# Exploring nanobody mutations against MbtK

The target is the lysine N-acyltransferase MbtK from Actinomycetes.

Target sequence: MTVSIRPFDPLKDAELIHPWVTHPKAAFWMMQDATLEDVVREYTGFVAHPHHHVFIGEVDGTPAFLMEKYDPSKLELVGLYDPLPGDVGMHFLVAPTDTPVHGFTRTVITAVMTELFADPATRRVVVEPDVSNKAVHALNEAVGFVPDREIQKPEKKALLSFCTREQFEAAVGDAA

Starting nanobody, numbered sequentially along the chain: EVQLVESGGGLVQAGGSLRLSCVASGINVSTRILAWYRQPPGNERDWVATIVGDLLIYADSVKGRFTVSRDNAKNTLYLQMNSLEPEDTATYYCWDLKLDIWGQGTLVTVSS

Co-folded model of the target and the binder:
Amino acid sequence: MTVSIRPFDPLKDAELIHPWVTHPKAAFWMMQDATLEDVVREYTGFVAHPHHHVFIGEVDGTPAFLMEKYDPSKLELVGLYDPLPGDVGMHFLVAPTDTPVHGFTRTVITAVMTELFADPATRRVVVEPDVSNKAVHALNEAVGFVPDREIQKPEKKALLSFCTREQFEAAVGDAA
Amino acid sequence: EVQLVESGGGLVQAGGSLRLSCVASGINVSTRILAWYRQPPGNERDWVATIVGDLLIYADSVKGRFTVSRDNAKNTLYLQMNSLEPEDTATYYCWDLKLDIWGQGTLVTVSS
């Protein structure tokens, strides 16, 4: 399986991701009612922000996931926890498919985490999934995330979770 | 001691091919997250490719031209570089994610 990750272009890629973010299975992405114009506007804002970055992931040459990274000391989590140097916030969304492949989402989050930790300055990845999103909690744990505490955001109650570089390697590396 | 030693760099004309090797000692390449980086002259290191088990991850700039592989029997990571361009000129390094260690690098020069 070959993955490549490229910067998101709101004018080129909004039409690509519109059916992803509006899909019923993407309820936790909170964009199910978005028009194409809404997607262009939101992601133009995201890519313009100096501390937020959006990428398209391709698997075997086909666009398959959306990846976002941000500085949690500047965005989304401000005032909700005490950030450490090297903390990087992350969101990802897998494209919907009628032909699901076993372990595909785990492969995607592994690729996302590998990309984040490819920057030596990244020491810890931070996620905050909805407390009710049990599938994501299990997935996060499988790649090394450790839950810390529940936090209350205006739009959801979230499970603040962290993954250090060492925890990620231990979870996905072969311990032979 | 863990050591990574790159080799196979050299001078090549645009459009040519080159295969780099990274021989590991003190770790087993089959069980590690390993990557290739490159540092163009006067610039910072750029990520090129990563291998995680059977997962191969490439920077967009090298997709379709470069291939990462490994030979577990020789404990060696490879970078096959095809359709080389002058902007591929750089010192190429292999990197172990867990230990955050680098090899000494091998210079690739692509002439126009």
């Amino acid at each position: 399986m070959t993955v490549s990750i490229r910067p998101f272009d709101p004018l080129k890629d909004a039409e690509l991701i519109h059916p992803w973010v509006t899909h019923p299975k993407a309820a936790f992405w909170m964009m199910q009612d978005a028009t194409l114009e809404d997607v262009v506007r939101e992601y133009t804002g995201f890519v313009a922000h100096p501390h937020h970055h959006v990428f398209i992931g391709e698997v075997d040459g086909t666009p398959a996931f959306l990846m976002e990274k941000y500085d949690p000391s500047k965005l989304e989590l401000v005032g909700l926890y005490d950030p450490l140097p090297g903390d990087v916030g992350m969101h990802f969304l897998v494209a919907p498919t009628d032909t699901p492949v076993h372990g595909f989402t785990r492969t995607v989050i592994t690729a996302v985490m590998t990309e984040l930790f490819a920057d030596p300055a990244t020491r810890r990845v931070v996620v905050e999934p909805d407390v009710s999103n049990k599938a994501v909690h299990a997935l996060n744990e499988a790649v090394g995330f450790v839950p810390d505490r529940e936090i209350q955001k205006p739009e959801k109650k979230a499970l603040l979770s962290f993954c250090t570089r060492e925890q990620f390697e231990a979870a996905v590396g072969d311990a032979a | 001691e863990v050591q990574l030693v790159e080799s196979g760099g050299g001078l090549v004309q645009a459009g040519g091919s080159l295969r780099l090797s990274c021989v590991a000692s003190g770790i087993n390449v089959s069980t590690r997250i390993l990557a290739w980086y490159r540092q163009p002259p006067g610039n910072e290191r750029d990520w090129v490719a990563t291998i995680v088990g059977d997962l191969l991850i490439y920077a967009d700039s090298v997709k379709g031209r470069f291939t990462v592989s490994r030979d577990n029997a020789k404990n060696t990571l490879y970078l096959q570089m095809n359709s080389l361009e002058p902007e591929d000129t750089a010192t190429y390094y292999c990197w172990d994610l867990k230990l955050d260690i680098w090899g000494q690098g091998t210079l690739v020069t692509v002439s126009s």

Every structure and binding outcome here comes from computation, and none has been measured.

## Leucine 56 to phenylalanine

What is changing the binder's leucine 56 to phenylalanine likely to do to binding? Likely diminish it, so the starting design remains the parent, the best design so far.

Leu56, in the CDR2 loop, forms backbone hydrogen bonds with the target's Met1 and Val3. Phenylalanine has the same backbone groups, yet the variant cannot be placed reliably on the target. The ring may disturb this pairing, though the contacts do not show how.

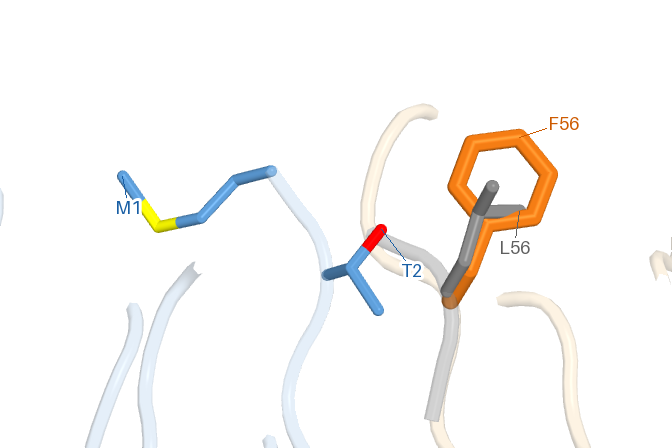
Leucine 56 to phenylalanine beside Met1 and Thr2, with the old side chain gray, the new one orange and target residues blue. Only one of the repeated predictions is pictured each time, with dashes for its possible hydrogen bonds; only those that persist from model to model count as bonds in the text.

## Threonine 50 to isoleucine

True or false: threonine 50 to isoleucine would cost the binder some of its predicted binding. False; it gains a great deal, and this variant becomes the parent.

Both side chains at this CDR2 position rest against the target's helical Thr114. Isoleucine is larger and has no hydroxyl, so it probably fills the space better without burying a polar group. The gain comes even though the binder's Leu97 loses contact with the target's Arg165, and its Asp60 draws near the target's similarly charged Glu58.

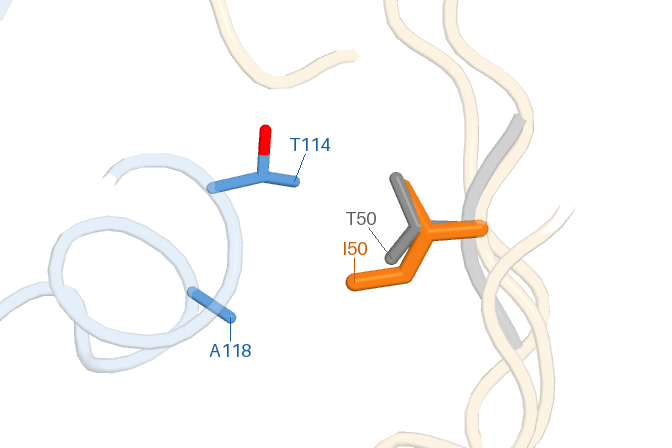
Threonine 50 to isoleucine, with the target's Thr114 and Ala118.

## Leucine 97 to histidine

Suppose someone swapped leucine 97 for histidine. Would that be an upgrade for binding? No, it is predicted to be a steep downgrade.

In the parent, this CDR3 leucine lies against the target's Phe117 and Glu169. With histidine, no dependable binding arrangement emerges. A rigid, polar ring is probably a poor substitute for hydrocarbon next to a phenylalanine.

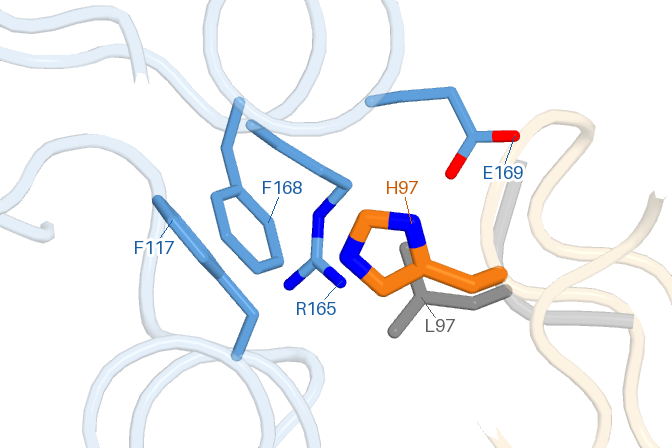
Leucine 97 to histidine, with the target's Phe117, Arg165, Phe168 and Glu169.

## Leucine 55 to histidine

True or false: leucine 55 to histidine strengthens binding. False; predicted binding gets much weaker.

Leu55 of CDR2 nestles between the target's strand residue Val3 and its helix residues Thr107, Thr110 and Ala111. Their methyl groups suit a greasy partner. Histidine would bring nitrogens that need hydrogen bonds, which may be why the variant's position on the target becomes uncertain.

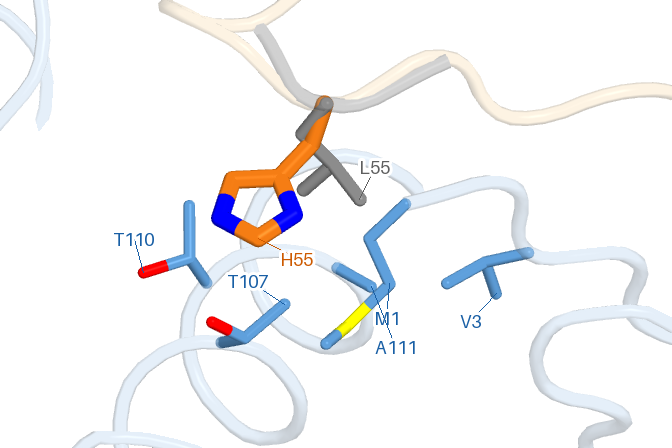
Leucine 55 to histidine, overlaid on the parent's pose, with the target's Met1, Val3, Thr107, Thr110 and Ala111.

## Isoleucine 33 to valine

What is isoleucine 33 to valine likely to do to binding? Likely diminish it sharply.

Ile33, in CDR1, touches the target's Gly173 in the parent, while the valine variant yields no trustworthy complex. Glycine has no side chain to meet the binder halfway, so the extra reach of isoleucine may matter. Even so, that contact hardly explains so large a loss.

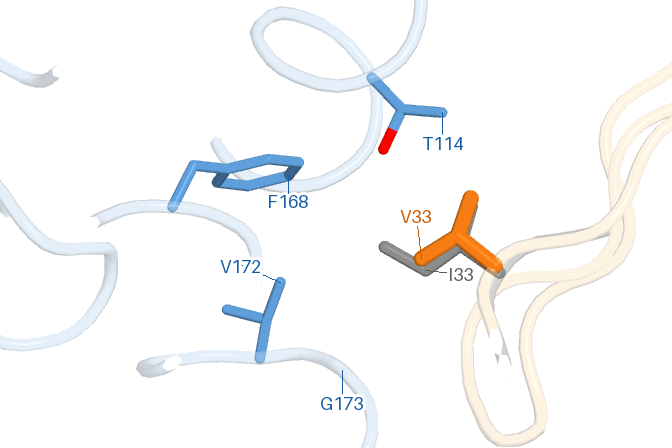
Isoleucine 33 to valine, overlaid on the parent's pose, with the target's Thr114, Phe168, Val172 and Gly173.

## Leucine 97 to glutamine

True or false: leucine 97 to glutamine would cost the binder some of its binding. True, much of the predicted binding is lost.

Leucine's fit against the target's Phe117 and Glu169 gives way to an uncertain pose. Glutamine is flexible where histidine is rigid, but both are polar, which suggests that this site prefers a nonpolar side chain.

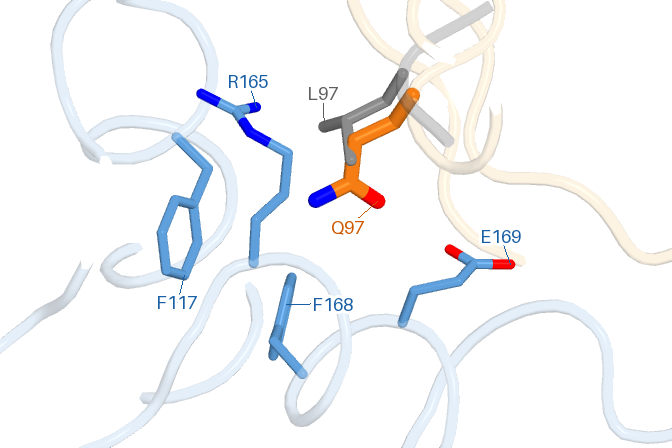
Leucine 97 to glutamine, with the target's Phe117, Arg165, Phe168 and Glu169.

## Tyrosine 58 to phenylalanine

Suppose someone swapped tyrosine 58 for phenylalanine. Would that be an upgrade? No, the prediction is more of a wash, and the parent keeps tyrosine.

Either CDR2 residue leans on the target's Thr2 and makes a backbone hydrogen bond with its Val3, so the hydroxyl seems dispensable. The binder's Asp60 also moves away from the target's Glu58, with no evident benefit.

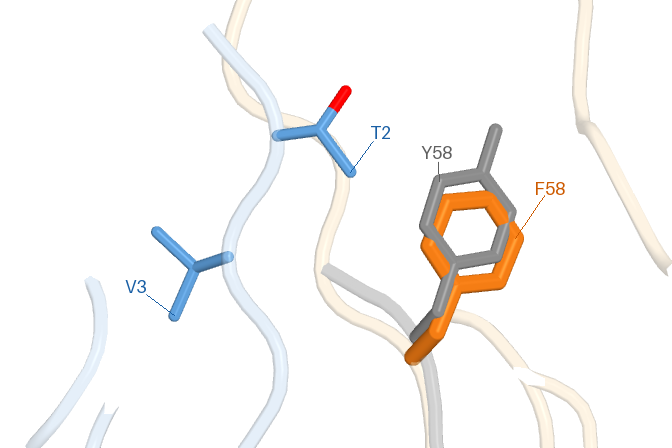
Tyrosine 58 to phenylalanine, with the target's Thr2 and Val3.

## Leucine 97 to methionine

What is leucine 97 to methionine likely to do to binding? Likely enhance it, and the mutation is carried forward.

Methionine keeps leucine's contacts with the target's Phe117 and Glu169 and also reaches its Arg165. Nonpolar but longer and unbranched, it can probably thread between the aromatic ring and the hydrocarbon stems of the charged residues. Elsewhere, the binder's Tyr58 gains a backbone hydrogen bond with the target's Ile5.

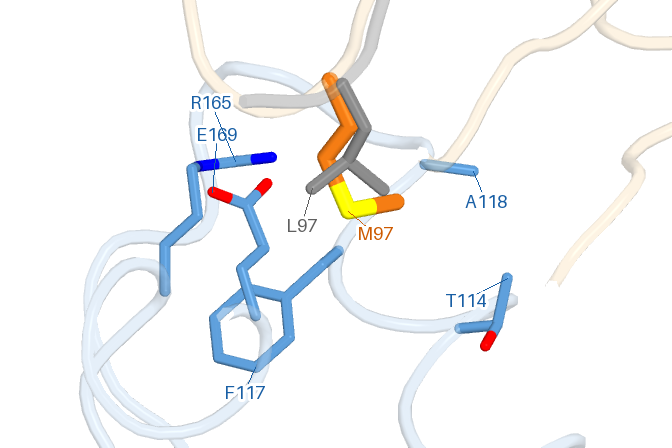
Leucine 97 to methionine, with the target's Thr114, Phe117, Ala118, Arg165 and Glu169.

## Threonine 31 to serine

True or false: threonine 31 to serine would cost the binder some of its binding. False; predicted binding is retained, but without a gain the parent stays as it is.

Both residues at this CDR1 position only graze the target's Gly173 and Asp174, so the missing methyl group has little to lose. The binder's Met97 slips away from the target's Arg165, which hints that this particular contact is not essential.

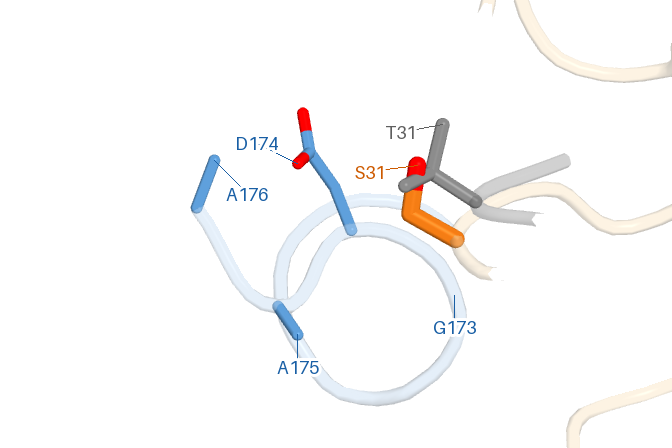
Threonine 31 to serine, with the target's Gly173, Asp174, Ala175 and Ala176.

## Isoleucine 57 to valine

Suppose someone swapped isoleucine 57 for valine. Would that be an upgrade? No, a large downgrade is predicted.

Ile57 of CDR2 meets the target helix at Ala111 and Thr114. Valine, one carbon smaller, still touches Ala111 but no longer reaches Thr114. It probably leaves a gap in a closely fitted patch.

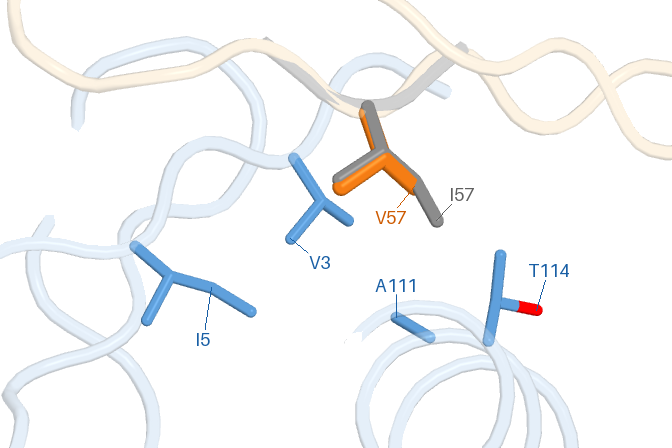
Isoleucine 57 to valine, with the target's Val3, Ile5, Ala111 and Thr114.

## Leucine 56 to valine

True or false: leucine 56 to valine strengthens binding. False; modelled binding gets weaker, and leucine stays.

The backbone hydrogen bonds to the target's Met1 and Val3 survive, but other contacts lapse. The binder's Ile33 leaves the target's Phe168, its Leu55 leaves Thr110, and its Tyr58 loses the backbone bond to Ile5. Since phenylalanine also fares worse, leucine's shape may help seat CDR2, even though the direct contacts run through its backbone.

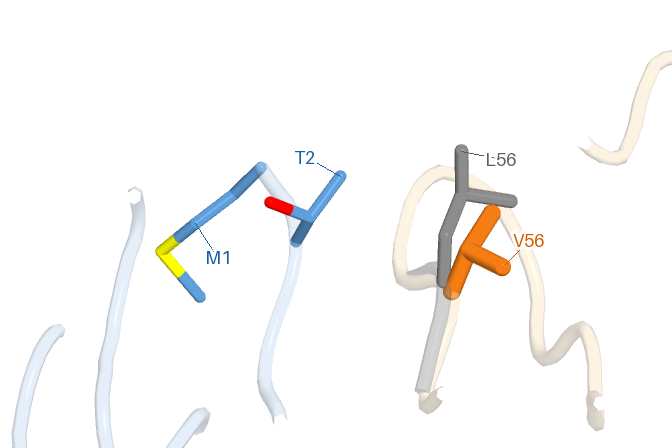
Leucine 56 to valine, with the target's Met1 and Thr2.

## Isoleucine 33 to tyrosine

What is isoleucine 33 to tyrosine likely to do to binding? Likely diminish it severely.

In the current parent, Ile33 sits against the target's Phe168. Tyrosine might seem a natural partner for that ring, but the variant finds no convincing pose. Taken with the valine result, this suggests a narrow size window, with valine too short and tyrosine too bulky.

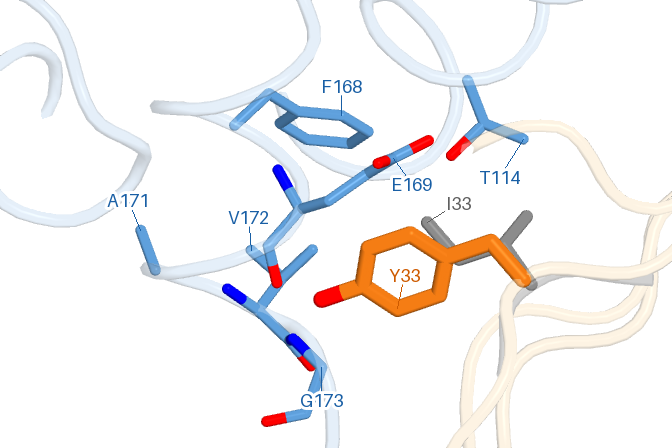
Isoleucine 33 to tyrosine, overlaid on the parent's pose, with the target's Thr114, Phe168, Glu169, Ala171, Val172 and Gly173.

## Tyrosine 58 to phenylalanine, alongside methionine 97

True or false: with Met97 in the parent, tyrosine 58 to phenylalanine would cost the binder some of its binding. False; predicted binding holds about steady, and tyrosine is kept.

Phenylalanine preserves the contact with the target's Thr2 and the backbone bond to Val3, though not the one to Ile5. Neither that bond nor the hydroxyl appears to count for much.

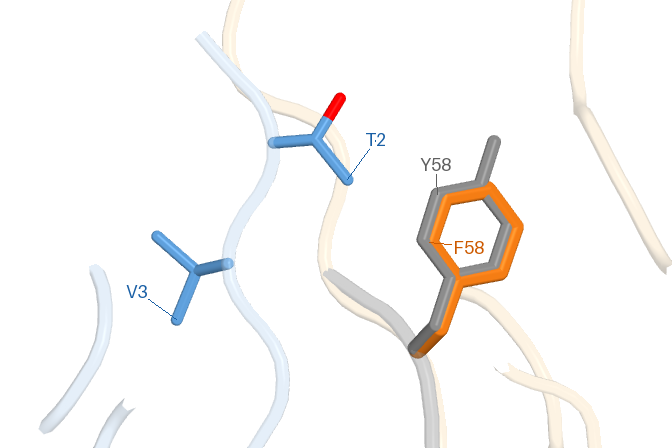
Tyrosine 58 to phenylalanine, with the target's Thr2 and Val3.

## Isoleucine 50 to valine

Suppose someone swapped isoleucine 50 for valine. Would that be an upgrade? No, the prediction is a major downgrade.

Ile50 presses against the target's Thr114, whereas with valine the whole placement is in doubt. Valine is nonpolar but about the size of the original threonine. Isoleucine's advantage over both therefore seems to depend on its extra reach, and simply removing the hydroxyl appears not to be enough.

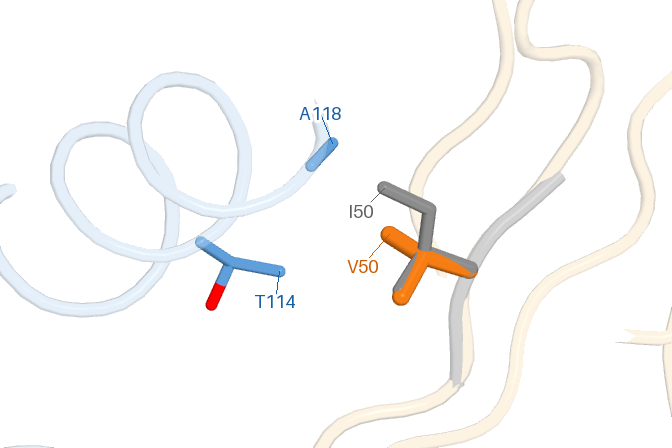
Isoleucine 50 to valine, overlaid on the parent's pose, with the target's Thr114 and Ala118.

## Aspartate 100 to glutamine

True or false: aspartate 100 to glutamine strengthens binding. True, predicted binding improves, and this variant becomes the parent.

Asp100, in CDR3, only brushes the target's Pro120, while glutamine settles against the target's Arg165. Charge alone would favor aspartate near an arginine, but it makes no such contact here. Glutamine's extra length may close the distance, and its neutral amide may be easier to bury partly.

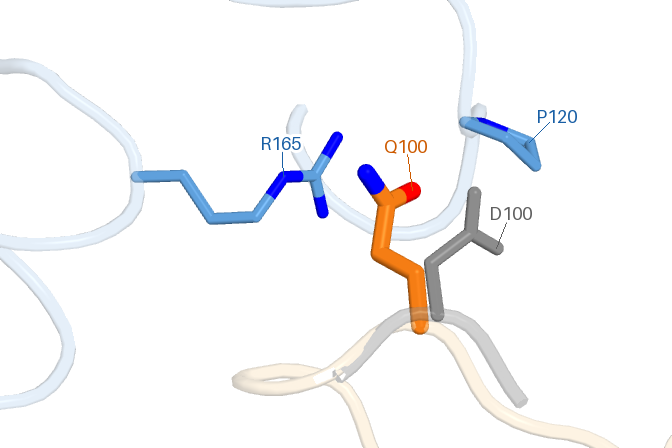
Aspartate 100 to glutamine, with the target's Pro120 and Arg165.

## Isoleucine 57 to phenylalanine

What is isoleucine 57 to phenylalanine likely to do to binding? Likely diminish it, so isoleucine stays.

Both residues touch the target's Val3, Ala111 and Thr114. Nearby, the binder's Asp60 loses contact with the target's Arg6, and its Lys63 trades a snug fit against the target's Ser4 for a hydrogen bond. The ring may nudge this stretch out of place, although it does less harm than shortening to valine.

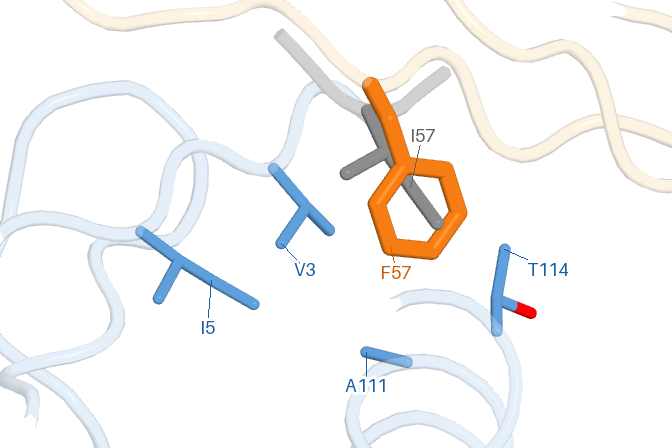
Isoleucine 57 to phenylalanine, with the target's Val3, Ile5, Ala111 and Thr114.

## Methionine 97 to tryptophan

True or false: methionine 97 to tryptophan would cost the binder some of its binding. True, and the predicted loss is large.

Met97 now lies among the target's Thr114, Phe117, Phe168 and Glu169. Tryptophan touches all of these and adds Arg165, but the binder's Ile33, Val52 and Trp95 lose their respective contacts with the target's Phe168, Thr114 and Ala118. The big ring probably acts as a wedge that lifts its neighbors away.

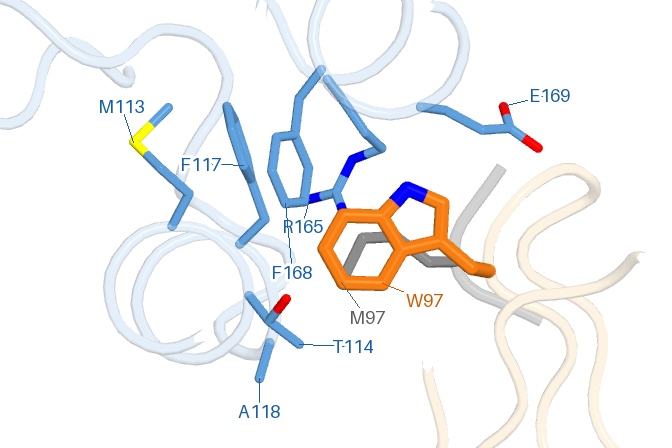
Methionine 97 to tryptophan, with the target's Met113, Thr114, Phe117, Ala118, Arg165, Phe168 and Glu169.

## Threonine 31 to aspartate

Suppose someone swapped threonine 31 for aspartate. Would that be an upgrade? No, predicted binding is much the same, and threonine is retained.

Threonine skims the target's Gly173 and Asp174, while aspartate skims only Gly173. At the rim of the interface, the new negative charge can probably stay in water and avoid the target's aspartate.

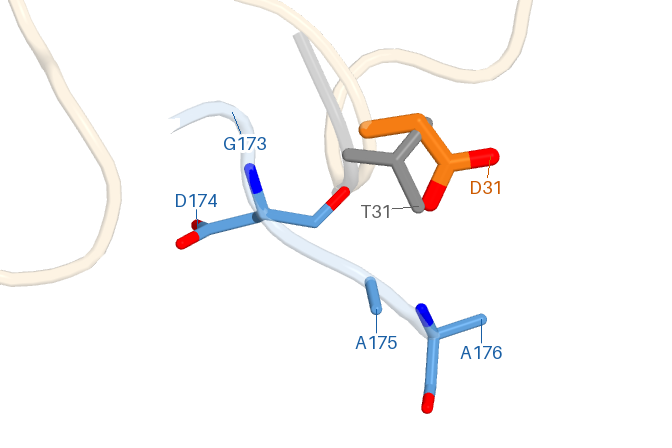
Threonine 31 to aspartate, with the target's Gly173, Asp174, Ala175 and Ala176.

## The resulting design

The best design combines threonine 50 to isoleucine, leucine 97 to methionine and aspartate 100 to glutamine. It is predicted to bind far better than the starting nanobody, and its interface is modelled with confidence.

Final sequence: EVQLVESGGGLVQAGGSLRLSCVASGINVSTRILAWYRQPPGNERDWVAIIVGDLLIYADSVKGRFTVSRDNAKNTLYLQMNSLEPEDTATYYCWDMKLQIWGQGTLVTVSS

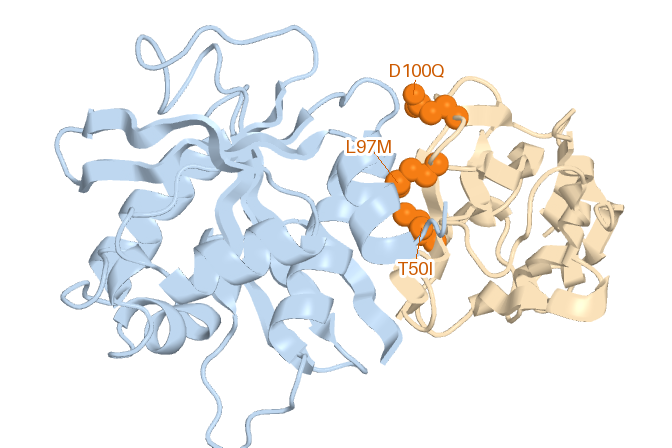
The whole final complex, with the target pale blue, the binder pale orange and the side chains that differ from the start as orange spheres.

## What this target wants from a binder

The predictions favor a CDR2 that pairs with the target's first strand while covering the adjacent helix. Binder positions 56 and 58 supply backbone hydrogen bonds, with leucine preferred at 56 and either tyrosine or phenylalanine at 58. Leu55, Ile57 and Ile50 provide closely fitted aliphatic side chains across the target's Val3, Ala111 and Thr114.

Around the target's Phe117 and Phe168, they favor flexible, nonpolar methionine at binder position 97 and isoleucine at 33, with glutamine at 100 reaching the target's Arg165. Position 31 tolerates the small polar and acidic residues tried. Other binder residues contribute contacts but are untested: Tyr37, Trp47 and Trp95 at the target's Ala118, Val52 at its Thr114, and Lys63 and Lys98 in salt bridges with its Glu58 and Asp174.

The predictions argue against polar replacements at 55 and 97, shortening to valine at 33, 50, 56 or 57, and bulky rings at 33, 56, 57 or 97. They favor side chains that just fill their space and leave neighboring contacts intact.